The target is an NADH-quinone oxidoreductase from the Terrabacteria group, possibly a single domain of it: MGIERERLLETMYELRELGFDRLTMVTAVDRGEYFVLVYRLKSRTLSAGLFVKTKVPRDETQVASVYEVWPAADWQEREVFDLFGIEFLGHPDLRRILLPEEWVGHPLRKDYSDPRVIRRPDYT

The starting binder is a 120-residue nanobody (VHH): QVQLQESGGGLVQAGGSLRLSCAASGSLDNLYYMGWYRQAPGKEREQVAGILSDGTTFYADSVKGRFTISRDNDTVYLQMNSLKPEDTAVYYCAALLLGRTGRDRSKRYWGQGTQVTVSS

A model of the two together, with the target as the first chain:
Amino acid sequence: MGIERERLLETMYELRELGFDRLTMVTAVDRGEYFVLVYRLKSRTLSAGLFVKTKVPRDETQVASVYEVWPAADWQEREVFDLFGIEFLGHPDLRRILLPEEWVGHPLRKDYSDPRVIRRPDYT
Amino acid sequence: QVQLQESGGGLVQAGGSLRLSCAASGSLDNLYYMGWYRQAPGKEREQVAGILSDGTTFYADSVKGRFTISRDNDTVYLQMNSLKPEDTAVYYCAALLLGRTGRDRSKRYWGQGTQVTVSS
């Protein structure tokens, strides 16, 4: 299910009201000109799962946080920010959790490059 | 403005079948959910089944394996098989349209309801 990012938060409230009471995944894919954010929603009472996708422009990497809908979004939005630099507006504590505080850039971006700082730990 | 017209309710013996229909008309831009709710006397209204614009379907546990939701354009159907007396309720069609911009609110619309009565 693809959604324009300006409609994301309202749509997520409506999906929770429909019975999708769990957020189990937040991740991103770098498509060059934009990122695709991917959310996995589940409903225990309806025994159903749903993927929600939204595009985030590379030159405006901001989207509403869904923390207020599902607090479980906390860690996963911080992980995406850390690795991709996508800002989640309204997130209560958007800071790095995987990389050192002094780390420059966002290593899962396709345009990531810093020849002076090639000391990042291998995530593999 | 959206109008929802239900049909197909009635009286049926336990173990029987009914097929409900809901035709949506009006301004249907951004229609992303259609579904069925029911309300029995003295009980709260509950969602029975839903279908999203991407074809995803879902059901309440009480009707899984017996009810099937399907969609053909702007009409949604609920095939109800192996009906039980506890399925007796007024069945309401519902539709949800997303706002066209960030300032437009999502809108939820309801049909008038159709009575389903299952006798033992």

The site combines a helical face of the target (R7, E10, T11, E14, L15, L18), a strand (S47 to L50) and the loop residues M1, F20, T45 and L46. The nanobody's CDR3 lies against the helix, CDR1 reaches the target's M1 and L18, and CDR2 covers its F20, L46 and L50. Framework residues Q47 and K64 add hydrogen bonds. Numbering runs sequentially along each chain, without an antibody scheme.

All structures and effects here come from a structure prediction model, not from measurement, and real binding may differ. Every mutation is in the nanobody, and each candidate is built on and compared with the current lead, initially the starting sequence.

The first candidate carries Y33W in CDR1, and predicted affinity falls. Y33 rests against the target's L18, an aromatic ring on an aliphatic side chain. Tryptophan offers similar chemistry in a larger ring system, but the model cannot place this candidate with confidence, so the cause is unclear.

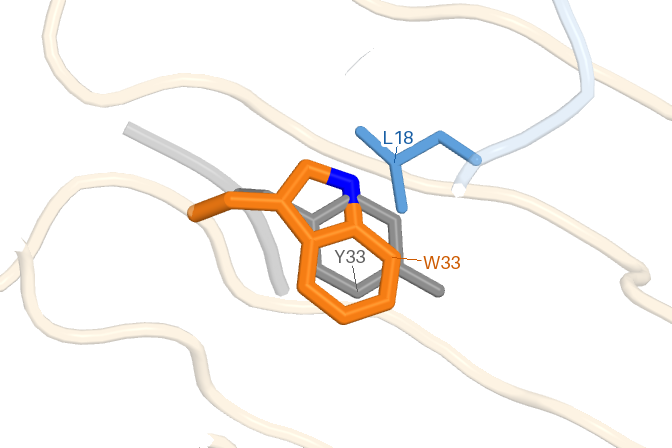
Y33W beside the target's L18, with the old side chain in gray, the new one in orange and the target in blue. Each close-up shows one of several predicted models, with close polar atoms joined by dashes; the text counts only contacts that most of the models share.

With F58R in CDR2, predicted affinity drops. F58 packs against the target's F20 and L46, and the arginine variant has no reliable pose. A charged group is probably a poor substitute for a ring on this hydrophobic patch.

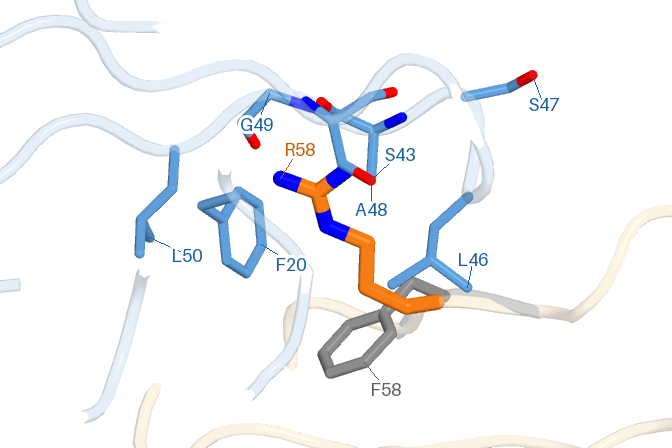
F58R laid onto the lead's pose, near the target's F20, L46 and S47 to L50.

N30W, in CDR1, lowers predicted affinity. N30 only grazes the target's R7. Tryptophan can stack on arginine in principle, but no dependable complex emerges, and so faint an original contact does little to explain the loss.

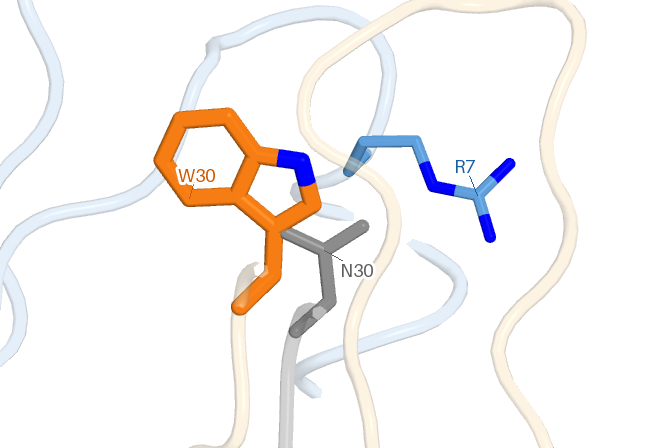
N30W next to the target's R7.

Changing CDR3 with R105L makes predicted affinity fall. R105 makes only marginal contact with the target's E10, and the leucine variant's placement is uncertain. Charges attract over a distance, so the arginine may help near this acidic surface without touching much of it.

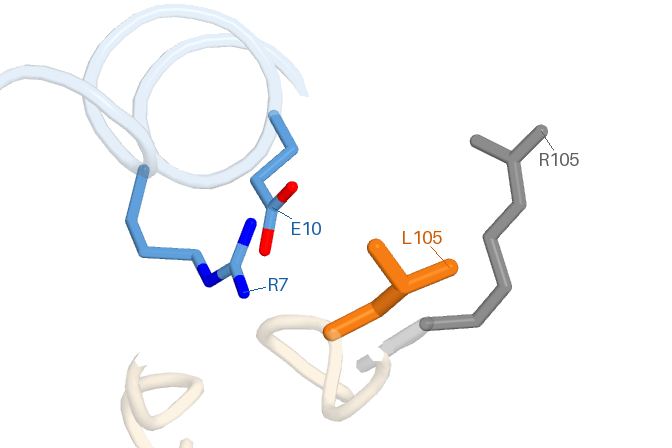
R105L with the target's R7 and E10.

The next candidate pairs Y59R in CDR2 with S106A in CDR3, and predicted affinity declines. Y59 brushes the target's T45 and L46, while S106 hydrogen-bonds to the target's E10 through both backbone and side chain and packs against E10 and E14. Alanine lacks the hydroxyl, a plausible cost, but with simultaneous changes and no trustworthy pose, neither can be singled out.

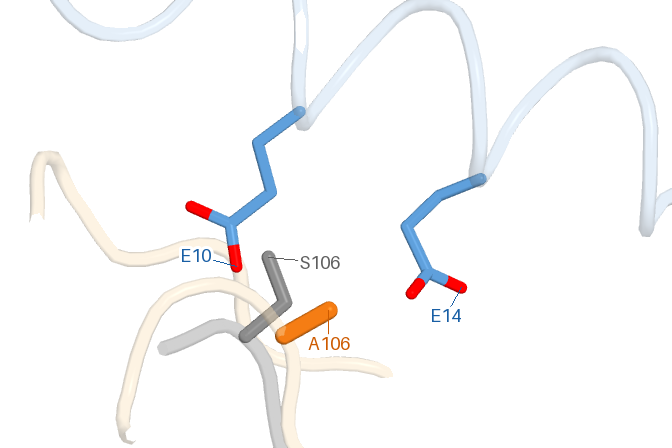
S106A laid onto the lead's pose, with the target's E10 and E14.

With L98F in CDR3, predicted affinity rises sharply. Phenylalanine packs against the target's R7 and T11 as leucine does, and its broader face may cover them better. Nearby, the nanobody's Y32 gains contact with T11, and its D54 packs against the target's M1 and hydrogen-bonds to that residue's backbone. The gain comes even though the nanobody's S106 lets go of E10. This candidate becomes the current lead.

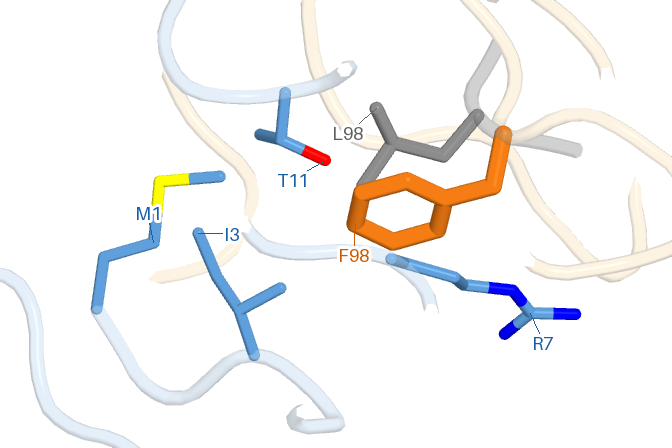
L98F among the target's M1, I3, R7 and T11.

On this background, Y33S sends predicted affinity steeply down. The tyrosine still lies against the target's L18 in the lead, whereas the serine variant cannot be docked convincingly. A small polar side chain probably leaves that leucine uncovered.

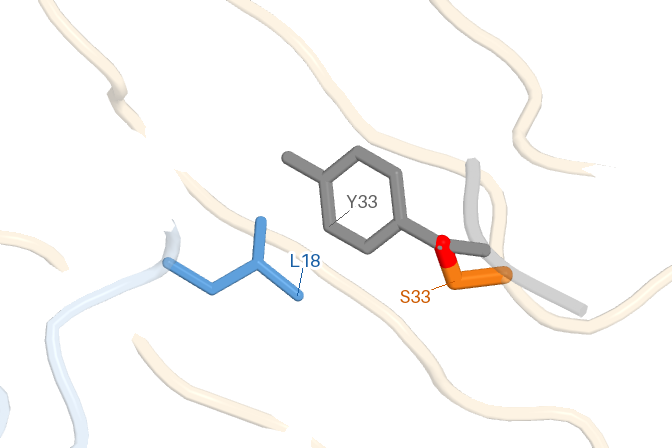
Y33S beside the target's L18.

Y33W, now tried alongside F98, leaves predicted affinity about level. Tryptophan takes over the packing on the target's L18. The nanobody's Q47 and L52 pick up the target's L46 and M1 respectively, while its D54 and T56 lose their packing on M1 and L50. The trade appears even, and the current lead keeps Y33.

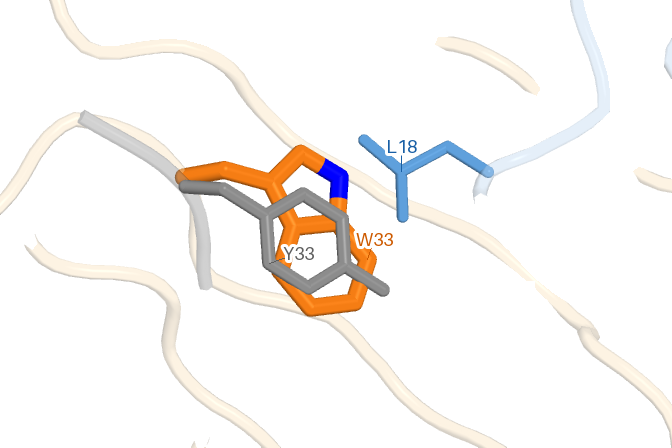
Y33W in the F98 background, with the target's L18.

Predicted affinity falls heavily with L96V in CDR3. In the current lead, L96 also packs against the target's L18, and the valine variant settles into no clear pose. Valine is hydrophobic too, but it is shorter and branches closer to the backbone, so the likely problem is reach or shape.

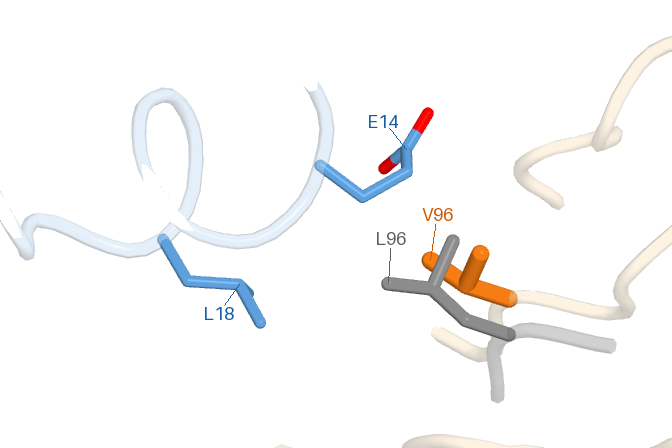
L96V near the target's E14 and L18.

Combining Y32L in CDR1 with the reversion F98L raises predicted affinity. L32 keeps the tyrosine's contacts with the target's M1 and T11 and adds L15, while L98 holds T11 but gives up R7. The nanobody's N30 now hydrogen-bonds to R7, and its L52 gains the target's L15 and F20. Lost are the nanobody's hydrogen bonds from D54 to the M1 backbone and from D61 to the target's S47, along with the packing of L96 on L18.

A compact, branched leucine may nestle against the helix better than a long, flat tyrosine, letting the hydrophobic surfaces close around L15. This comparison does not separate the two mutations, but the candidate becomes the current lead, differing from the start by Y32L alone.

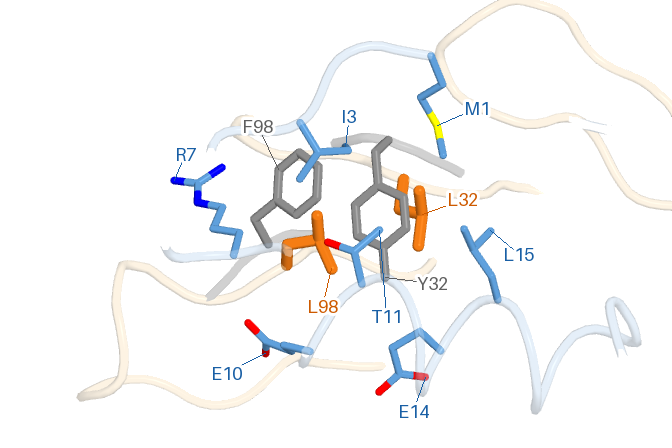
Y32L and F98L against the target's M1, R7, T11, E14 and L15.

L52V in CDR2 together with G99D in CDR3 brings a large fall in predicted affinity. In the lead, L52 packs against the target's L15, F20 and L50, and the backbone of G99 hydrogen-bonds to its R7. The candidate adopts a different pose, with V52 against the target's W103 and R116 and D99 making no lasting contact. Shortening the leucine or losing glycine's flexibility could each undermine the original fit.

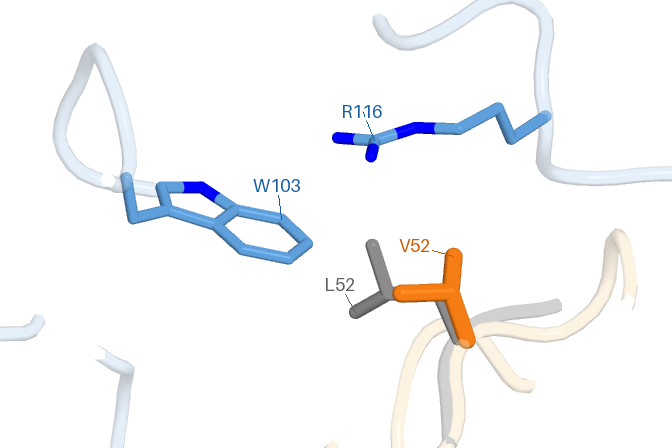
L52V with the target's W103 and R116, the lead laid onto the candidate's pose.

When Y33W is added to the L32 lead, predicted affinity is essentially unchanged. W33 again covers the target's L18. The nanobody's F58 shifts from the target's F20 to L18 and its L98 gains E10, but its L52 loses L15 and its R108 loses the salt bridge to E14. The larger ring seems to rearrange contacts without net benefit, and Y33 stays.

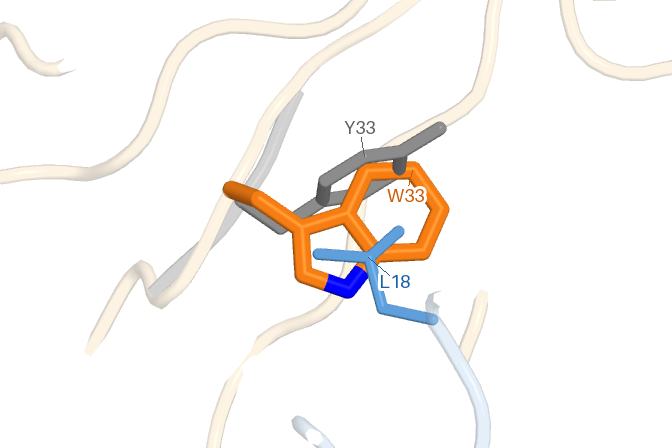
Y33W in the L32 background, with the target's L18.

D54Q, in CDR2, reduces predicted affinity. Aspartate and glutamine both pack against the target's M1, so the contacts do not account for the difference. The shorter side chain or its negative charge may suit this spot better.

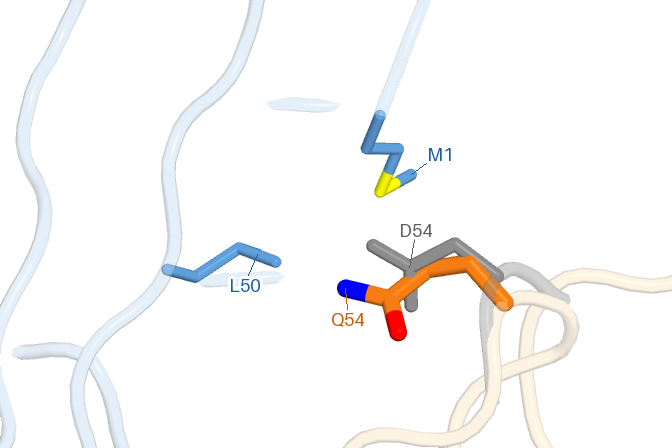
D54Q near the target's M1 and L50.

For Y33M with F58G, predicted affinity is much lower. Methionine keeps the contact with the target's L18, but G58 merely skims L46 and A48 where the ring packed against F20 and L46. The nanobody's Q47 and Y59 gain contacts with L46 and its L96 with L18, while L32 loses the target's T11, L52 loses L15 and Q47 loses its hydrogen bond to the L18 backbone. Removing the ring is the more obvious suspect, though neither mutation is tested alone.

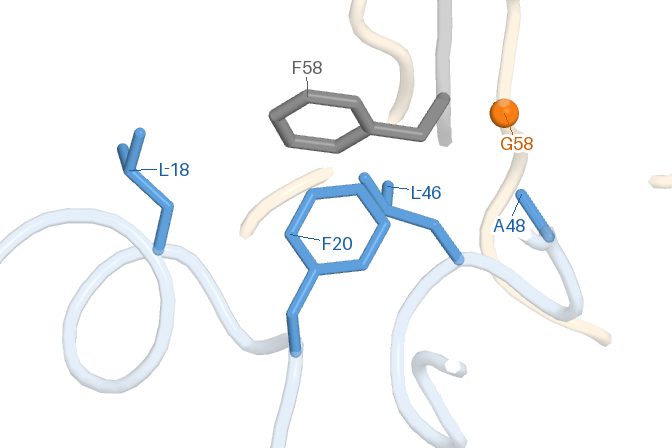
F58G with the target's L18, F20, L46 and A48.

Predicted affinity plunges for L32G combined with Y59I. L32 packs against the target's M1, T11 and L15, whereas Y59 has only a glancing contact with its T45 and L46. The model finds no convincing arrangement for the pair. Glycine removes the side chain that fills the space by the helix, a likely cost, although isoleucine may contribute.

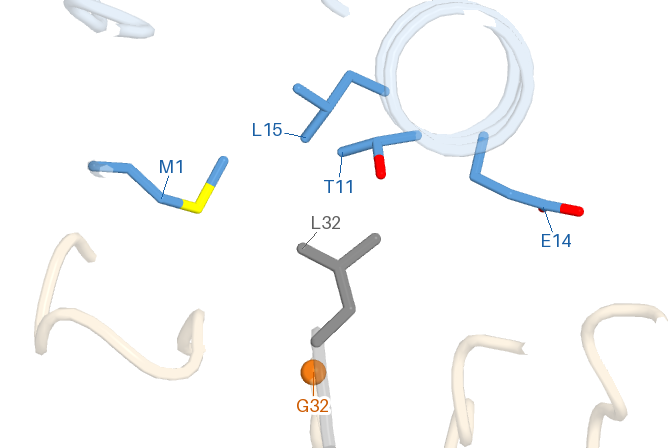
L32G laid onto the lead's pose, with the target's M1, T11, E14 and L15.

R108Q, in CDR3, causes a steep drop in predicted affinity. R108 forms a salt bridge with the target's E14, and the glutamine variant's position is unresolved. Glutamine can donate hydrogen bonds but is shorter and neutral, which suggests that this acidic stretch favors a far-reaching positive charge.

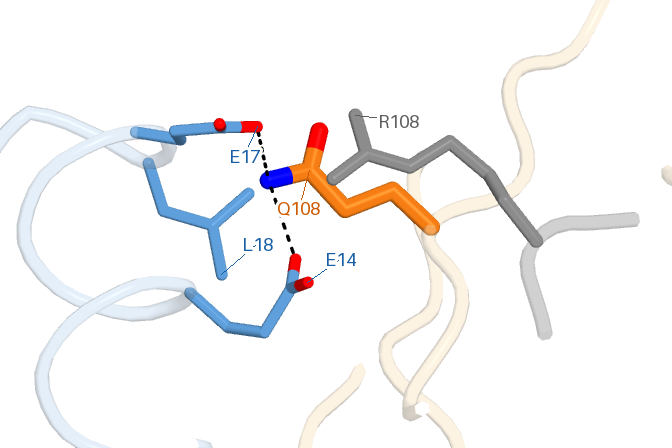
R108Q near the target's E14, E17 and L18.

With L52Y and D54M together in CDR2, predicted affinity falls a long way. L52 sits among the target's L15, F20 and L50, D54 touches its M1, and the double mutant yields no credible pose. Tyrosine may be too bulky for the leucine's niche, or the aspartate may be missed, as D54Q also suggests.

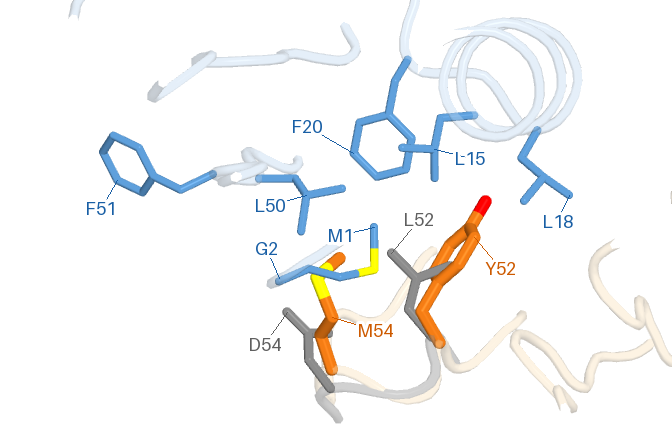
L52Y and D54M laid onto the lead's pose, near the target's M1, L15, F20 and L50.

The best design overall is the lead carrying Y32L: QVQLQESGGGLVQAGGSLRLSCAASGSLDNLLYMGWYRQAPGKEREQVAGILSDGTTFYADSVKGRFTISRDNDTVYLQMNSLKPEDTAVYYCAALLLGRTGRDRSKRYWGQGTQVTVSS

Its predicted affinity is far above that of the start, and its modelled interface is moderately confident. Because position 98 has returned to leucine, that net gain belongs to Y32L. L98F also helps on its own, but F98 is never tested together with L32.

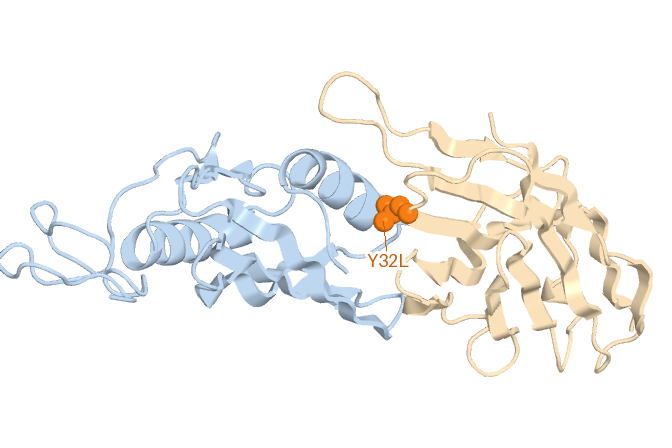
The whole final complex, with the target in pale blue, the nanobody in pale orange and the side chain that differs from the start as orange spheres.

Against this target, the predictions favor well-fitted hydrophobic packing bordered by polar contacts. The nanobody does best with leucine at 32, against the target's M1, T11 and L15. It needs a sizeable side chain at 33 to cover the target's L18: tyrosine works throughout, and tryptophan at best matches it. Leucine is preferred to valine at 96, and either leucine or phenylalanine can meet the target's T11 from 98. F58 suits the target's F20 and L46, and L52 appears to suit its L15, F20 and L50, though position 52 is only ever changed in pairs.

At the polar border, the predictions favor keeping the nanobody's R108 opposite the target's E14, R105 near E10 and D54 beside M1. The best design also hydrogen-bonds from N30 and the G99 backbone to the target's R7, from S106 to E10 and E14, and from framework Q47 and K64 to L18, L46 and S47, although the separate value of these bonds is untested. The changes to avoid are shrinking the side chains that cover the hydrophobic patch, placing a charge on it, and removing the arginines that face the target's glutamates.